Researcher: The target is a DUF4404 family protein from Actinomadura geliboluensis: MVENFNFHGQTTFINRPVDTVIQDFQNTHSALAGQEHLAELLRLVLSSADLPDEDKEEAANVIQGVAVDLDRAEPDQAAAKTKLEMLRTGLAQAADIAGPASTILASILGALGA

The starting minibinder is: SEERELLELLKEGIKAVKAGDRERFQKIFKEFLKKSKGKSEEARKLARQMRWLRRIFLRMIAKAQ

Backbone model:
């Protein structure tokens, strides 16, 4: 009973053209300062050959969660920073994007510290 | 709140993964599952994030062997 965890996940990112996903993201968060860095990160994730599809979907969801956290009337920087740290940890495993992802994440985290 | 408590467990989980502390992570994951009701969209998102973190850690452990 407790071990029966039914999850029928949504695949909202990996089954769509990458350019469409990025355009929708940028349209949704057009007023958020720094959303272009999150959009770059999202493109890296979705274009990676080294991330399994399940990880792509979750990483994309986490990136969207960062944008939602920061785009609130009262931004939730603590939640956003936690998600960014998880992205840093998880994307380091994808050799093809680990370097550029780390650079982008450092930029975003640095901007939140000011 | 439930969402705040789950977020704190996720933060502690990330720290355990960075430290390579398998026992600490297992305790945190079990506590997360006990506290998670899975009713709100935010709690469901946190649960997916915790499961992704677990996959990350399992790959790190497997690679180190």
């Amino acid at each position: 009973m407790v071990e029966n965890f039914n999850f029928h996940g949504q695949t909202t990112f990996i089954n769509r053209p990458v350019d469409t996903v990025i355009q929708d993201f940028q349209n949704t968060h057009s007023a958020l300062a720094g959303q272009e860095h999150l959009a770059e990160l999202l493109r890296l994730v979705l274009s990676s050959a080294d991330l399994p599809d399940e990880d792509k979907e979750e990483a994309a969801n986490v990136i969207q969660g960062v944008a939602v956290d920061l785009d609130r009337a009262e931004p939730d920087q603590a939640a956003a920073k936690t998600k960014l740290e998880m992205l840093r940890t998880g994307l380091a495993q994808a050799a093809d994007i680990a370097g550029p992802a780390s650079t982008i994440l450092a930029s975003i985290l640095g901007a939140l510290g000011a | 709140s439930e969402e705040r408590e789950l977020l704190e467990l996720l933060k502690e989980g990330i720290k355990a993964v960075k430290a390579g502390d398998r026992e600490r992570f297992q305790k945190i994951f079990k506590e997360f599952l006990k506290k998670s009701k899975g009713k709100s969209e935010e709690a469901r998102k946190l649960a997916r994030q915790m499961r992704w973190l677990r996959r990350i850690f399992l790959r790190m452990i497997a690679k180190a062997q």

Modeller: Every structure and binding effect discussed here is computed, not measured.

Researcher: The first binder mutant is Leu7Thr + Arg55Leu. Leu7 rests against the target's Ala79 and Thr82, while Arg55 forms salt bridges with its Glu54 and Asp55. What happens?

Modeller: Predicted binding hardly changes, so the starting design remains the parent. Thr7 has no stable contact, and Leu55 touches Glu54 without charge pairing, suggesting those salt bridges are dispensable.

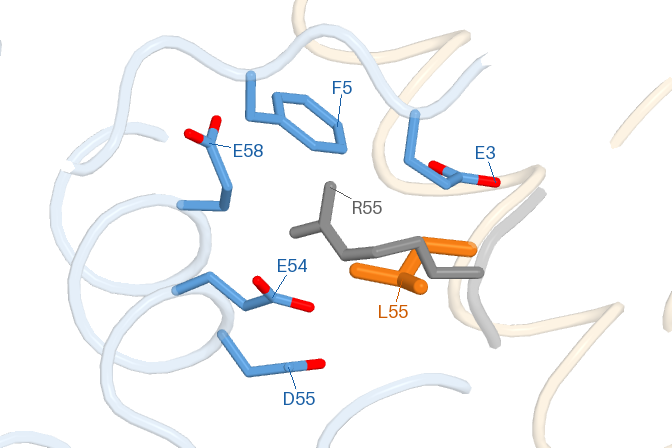
Arg55Leu near the target's Glu54, Asp55 and Glu58, with the old side chain gray, the new one orange and target residues blue. Dashes in these pictures mark polar contacts in a single prediction; a bond that most other predictions lack is treated as absent in the text.

Researcher: What about Leu7Met + Val17Asp? Leu7 meets the target's Ala79 and Thr82, and Val17 grazes its Thr89.

Modeller: The calculation has no clear preference, and the parent stays. Met7 keeps only Thr82, and Asp17 still just brushes Thr89, perhaps too lightly for its charge to matter.

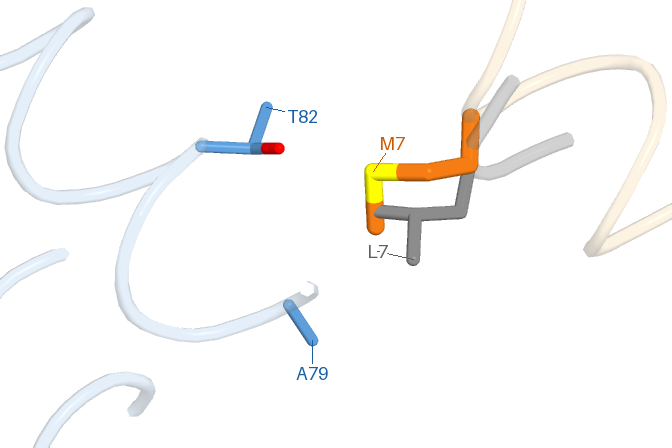
Leu7Met beside the target's Ala79 and Thr82.

Researcher: In Lys18Arg + Lys30Asp, Lys18 on the first helix pairs with the target's Glu85, while Lys30 on the second has no lasting target contact.

Modeller: This mutant is predicted to strengthen binding and becomes the parent. Arg18 keeps the salt bridge and adds hydrogen bonds to the target's Glu85 backbone and Thr89, despite the target's Arg88 nearby. Asp30 stays out of contact. Arginine's ability to bond in several directions is the likelier cause, though neither substitution is tested alone.

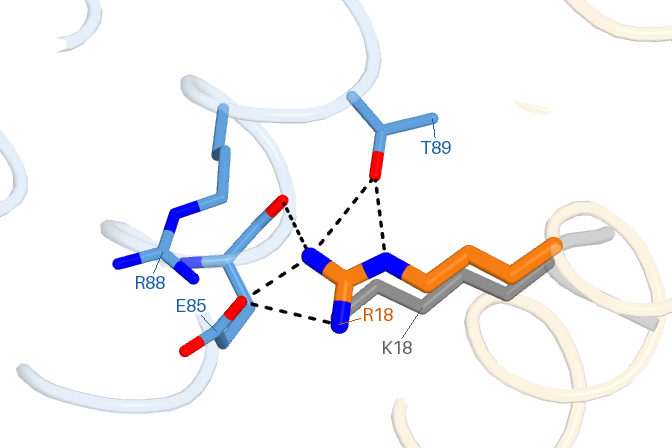
Lys18Arg with the target's Glu85, Arg88 and Thr89.

Researcher: And Leu53Ala? That leucine, on the binder's third helix, lies against the target's Met86.

Modeller: It is predicted to be harmless, but brings no gain and is not kept. Alanine still reaches Met86, so a small nonpolar group may suffice.

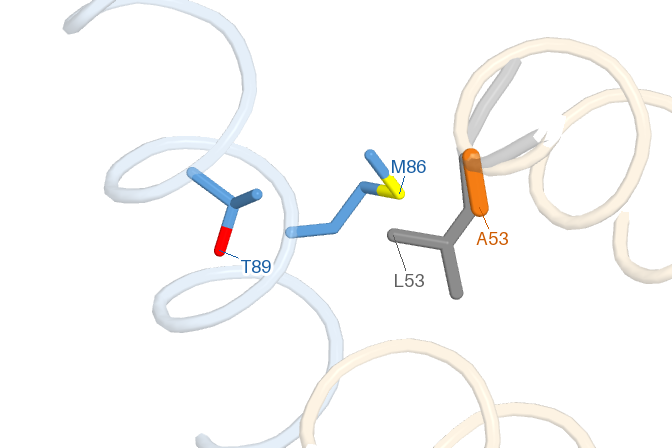
Leu53Ala beside the target's Met86 and Thr89.

Researcher: The binder's Trp52 spreads across the target's Glu58, Ala59, Val62, Met86, Leu87 and Gly90. How does Trp52His fare?

Modeller: It is predicted to weaken binding greatly, so tryptophan stays. The mutant cannot be placed reliably on the target. Histidine is probably too small and polar to cover this largely nonpolar patch.

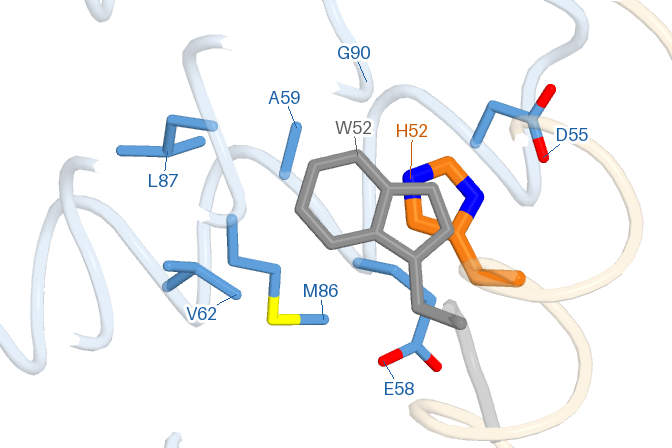
Trp52His among target residues including Glu58, Val62, Met86 and Leu87.

Researcher: Gln49Met changes a third-helix residue that touches the target's Val62.

Modeller: The calculation favors it, making it the new parent. Met49 packs against both Val62 and the target's Lys83. A nonpolar side chain plausibly suits valine and the hydrocarbon stem of lysine better than an amide does.

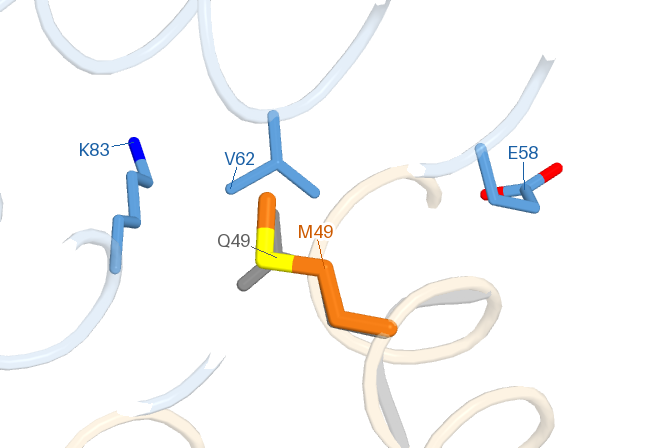
Gln49Met with the target's Glu58, Val62 and Lys83.

Researcher: What if that methionine, against Val62 and Lys83, becomes branched in Met49Ile?

Modeller: The effect is predicted to be neutral, and Met49 is retained. Isoleucine holds both contacts and adds the target's Met86, while the binder's Ile56 loses the target's Thr89. Nonpolar character may count for more here than exact shape.

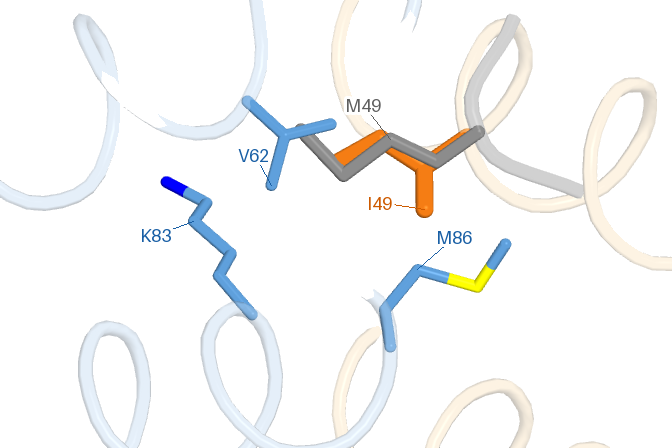
Met49Ile with the target's Val62, Lys83 and Met86.

Researcher: Arg59Thr replaces an arginine that forms a salt bridge with the target's Asp55.

Modeller: Computed binding is about the same, and the parent stands. Thr59 has no persistent target partner, so this bridge seems to contribute little.

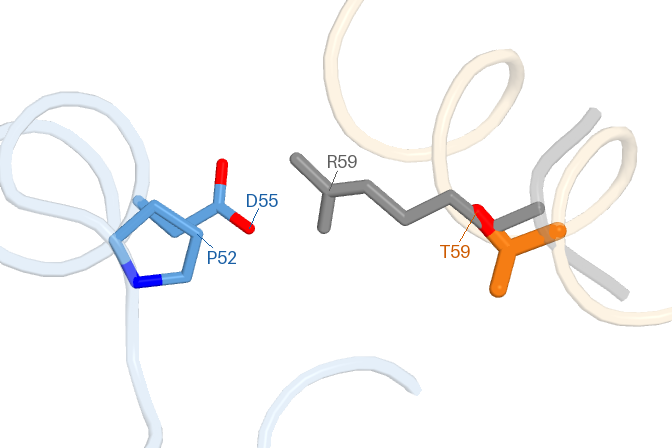
Arg59Thr near the target's Pro52 and Asp55.

Researcher: How about Lys11Tyr + Arg55Lys? Lys11 skims the target's Thr82, and Arg55 pairs with its Glu54 and Asp55.

Modeller: The calculation neither favors nor disfavors the pair, which is set aside. Tyr11 settles against Thr82, and Lys55 bridges only to Glu54. Either both changes are minor or they offset each other.

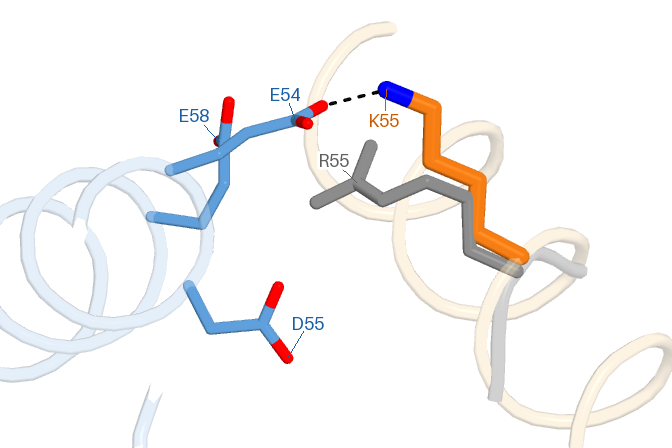
Arg55Lys facing the target's Glu54, Asp55 and Glu58.

Researcher: Trp52Met + Arg55Lys changes that same charge-paired arginine, along with the tryptophan covering the patch around the target's Val62 and Met86.

Modeller: Together they are predicted to be harmful and are dropped. Met52 retains the target's Glu58, Ala59 and Met86 but misses Asp55, Val62, Leu87 and Gly90. Lys55 keeps both salt bridges. Since Arg55Lys also appears in a neutral mutant, losing the broad ring is the likely cause.

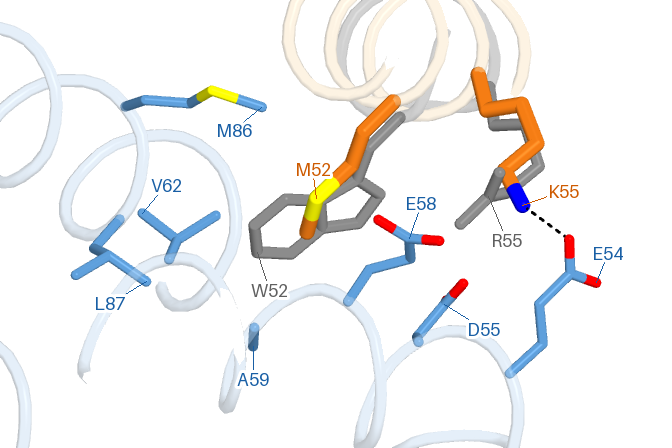
Trp52Met + Arg55Lys with target residues including Glu54, Asp55, Val62 and Met86.

Researcher: On the binder's first helix, Ile14 lies against the target's Glu85 and Met86. What does Ile14Lys do?

Modeller: It is predicted to weaken binding, so isoleucine remains. Lys14 forms a salt bridge with Glu85 but leaves Met86, and the binder's Arg18 loses its salt bridge and hydrogen bond to Glu85. The lysine may give up nonpolar packing only to compete for an acid already engaged.

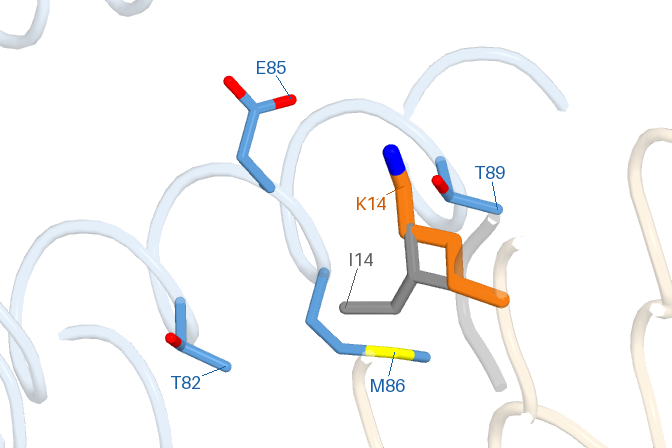
Ile14Lys with the target's Thr82, Glu85, Met86 and Thr89.

Researcher: In Leu7Ile + Leu10Met, both leucines touch the target's Thr82, and Leu7 also meets its Ala79.

Modeller: No clear change in binding is predicted, and the leucines stay. Ile7 preserves the contacts and Met10 adds the target's Met86, while binder salt bridges to the target's Asp76 and Lys83 disappear. These positions appear to accept various nonpolar shapes.

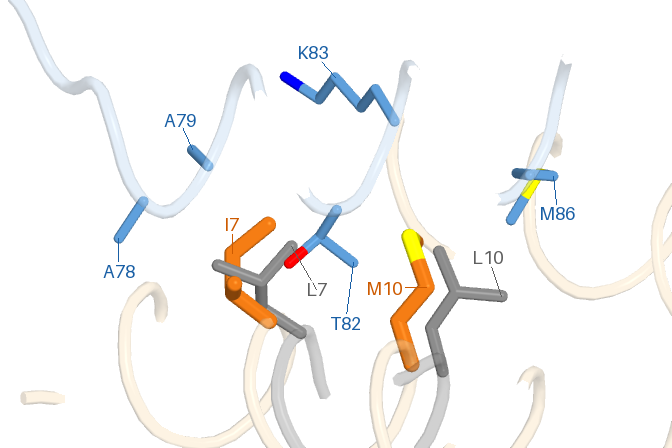
Leu7Ile + Leu10Met along target residues including Ala79, Thr82 and Met86.

Researcher: Leu53His puts an imidazole where leucine meets the target's Met86. What is the result?

Modeller: The calculation disfavors it, and the parent is unchanged. His53 still touches Met86, but the binder's Trp52 and Ile56 lose the target's Asp55 and Gln93, respectively. Because alanine is tolerated, the trouble may be a polar ring against methionine.

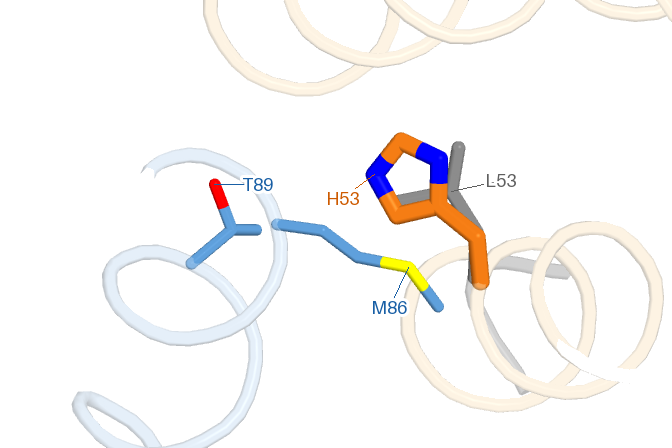
Leu53His beside the target's Met86 and Thr89.

Researcher: And Leu53Lys, at the same contact with Met86?

Modeller: That is predicted to be very harmful and is rejected. No dependable bound arrangement emerges, so its contacts are unknown. Burying a charge against methionine would plausibly be costly.

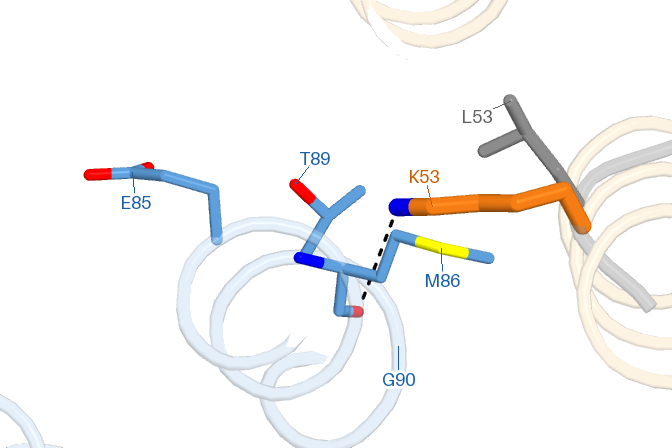
Leu53Lys with the target's Glu85, Met86, Thr89 and Gly90.

Researcher: Lys11Arg + Leu53Phe alters both the glancing contact with the target's Thr82 and the packing against its Met86.

Modeller: This pair is predicted to be harmless, though it does not displace the parent. Arg11 lies against Thr82, and Phe53 reaches the target's Met86 and Thr89. With so large a ring accommodated, polarity explains the histidine and lysine results better than size does.

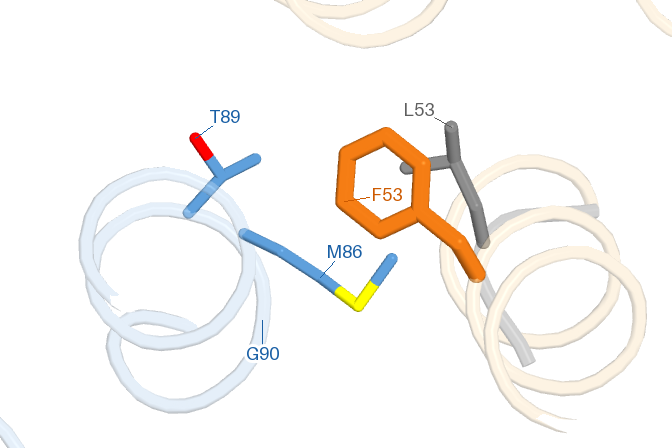
Leu53Phe beside the target's Met86, Thr89 and Gly90.

Researcher: What of Arg48Lys + Arg55Glu? Arg48 pairs with the target's Glu58, and Arg55 with its Glu54 and Asp55.

Modeller: Predicted binding stays roughly level, so neither is adopted. Lys48 only grazes the target's Gln10 and Glu58, and Glu55 has no stable partner. Even a charge reversal is tolerated, perhaps because water competes with these salt bridges and leaves them little net value.

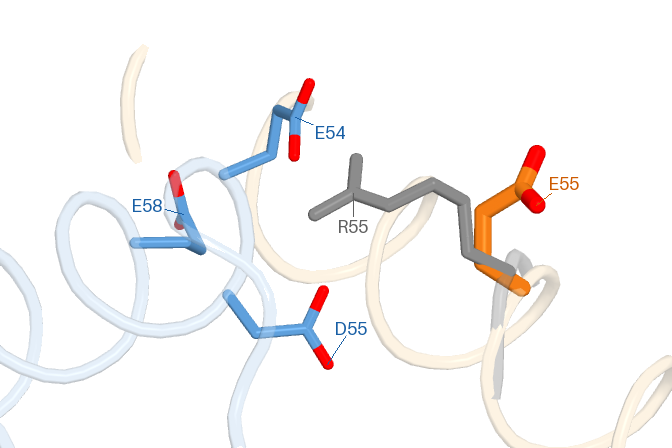
Arg55Glu near the target's Glu54, Asp55 and Glu58.

Researcher: Which design comes out best overall?

Modeller: The one carrying Lys18Arg + Lys30Asp + Gln49Met, which the calculation strongly favors over the start: SEERELLELLKEGIKAVRAGDRERFQKIFDEFLKKSKGKSEEARKLARMMRWLRRIFLRMIAKAQ

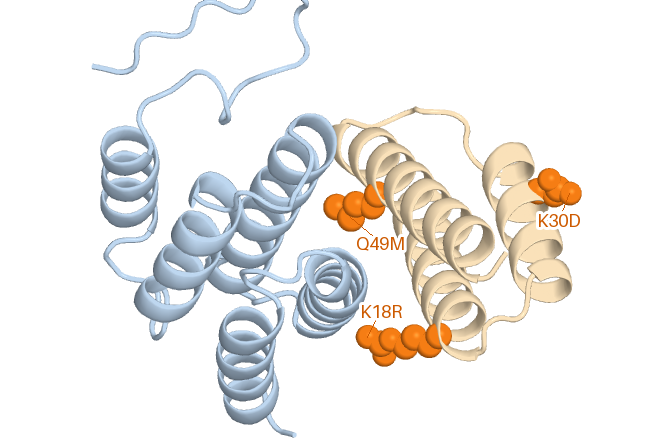
The final complex, with the target pale blue, the binder pale orange and the side chains of Lys18Arg + Lys30Asp + Gln49Met as orange spheres.

Researcher: So what does this target want from a binder?

Modeller: The predictions favor nonpolar cover around the target's Val62 and Met86, supplied by the binder's first and third helices. On the binder, that means tryptophan at 52, methionine or isoleucine at 49, isoleucine at 14, and a nonpolar residue of flexible size at 53. Arginine at 18, reaching the target's Glu85 and Thr89, also appears helpful, although it is only introduced together with Lys30Asp.

Binder positions 7, 10 and 11 tolerate the substitutions tried, and the salt bridges from 48, 55 and 59 seem to matter little, though they are never all removed together. The predictions argue against shrinking Trp52, placing lysine at 14, or putting a polar or charged side chain at 53.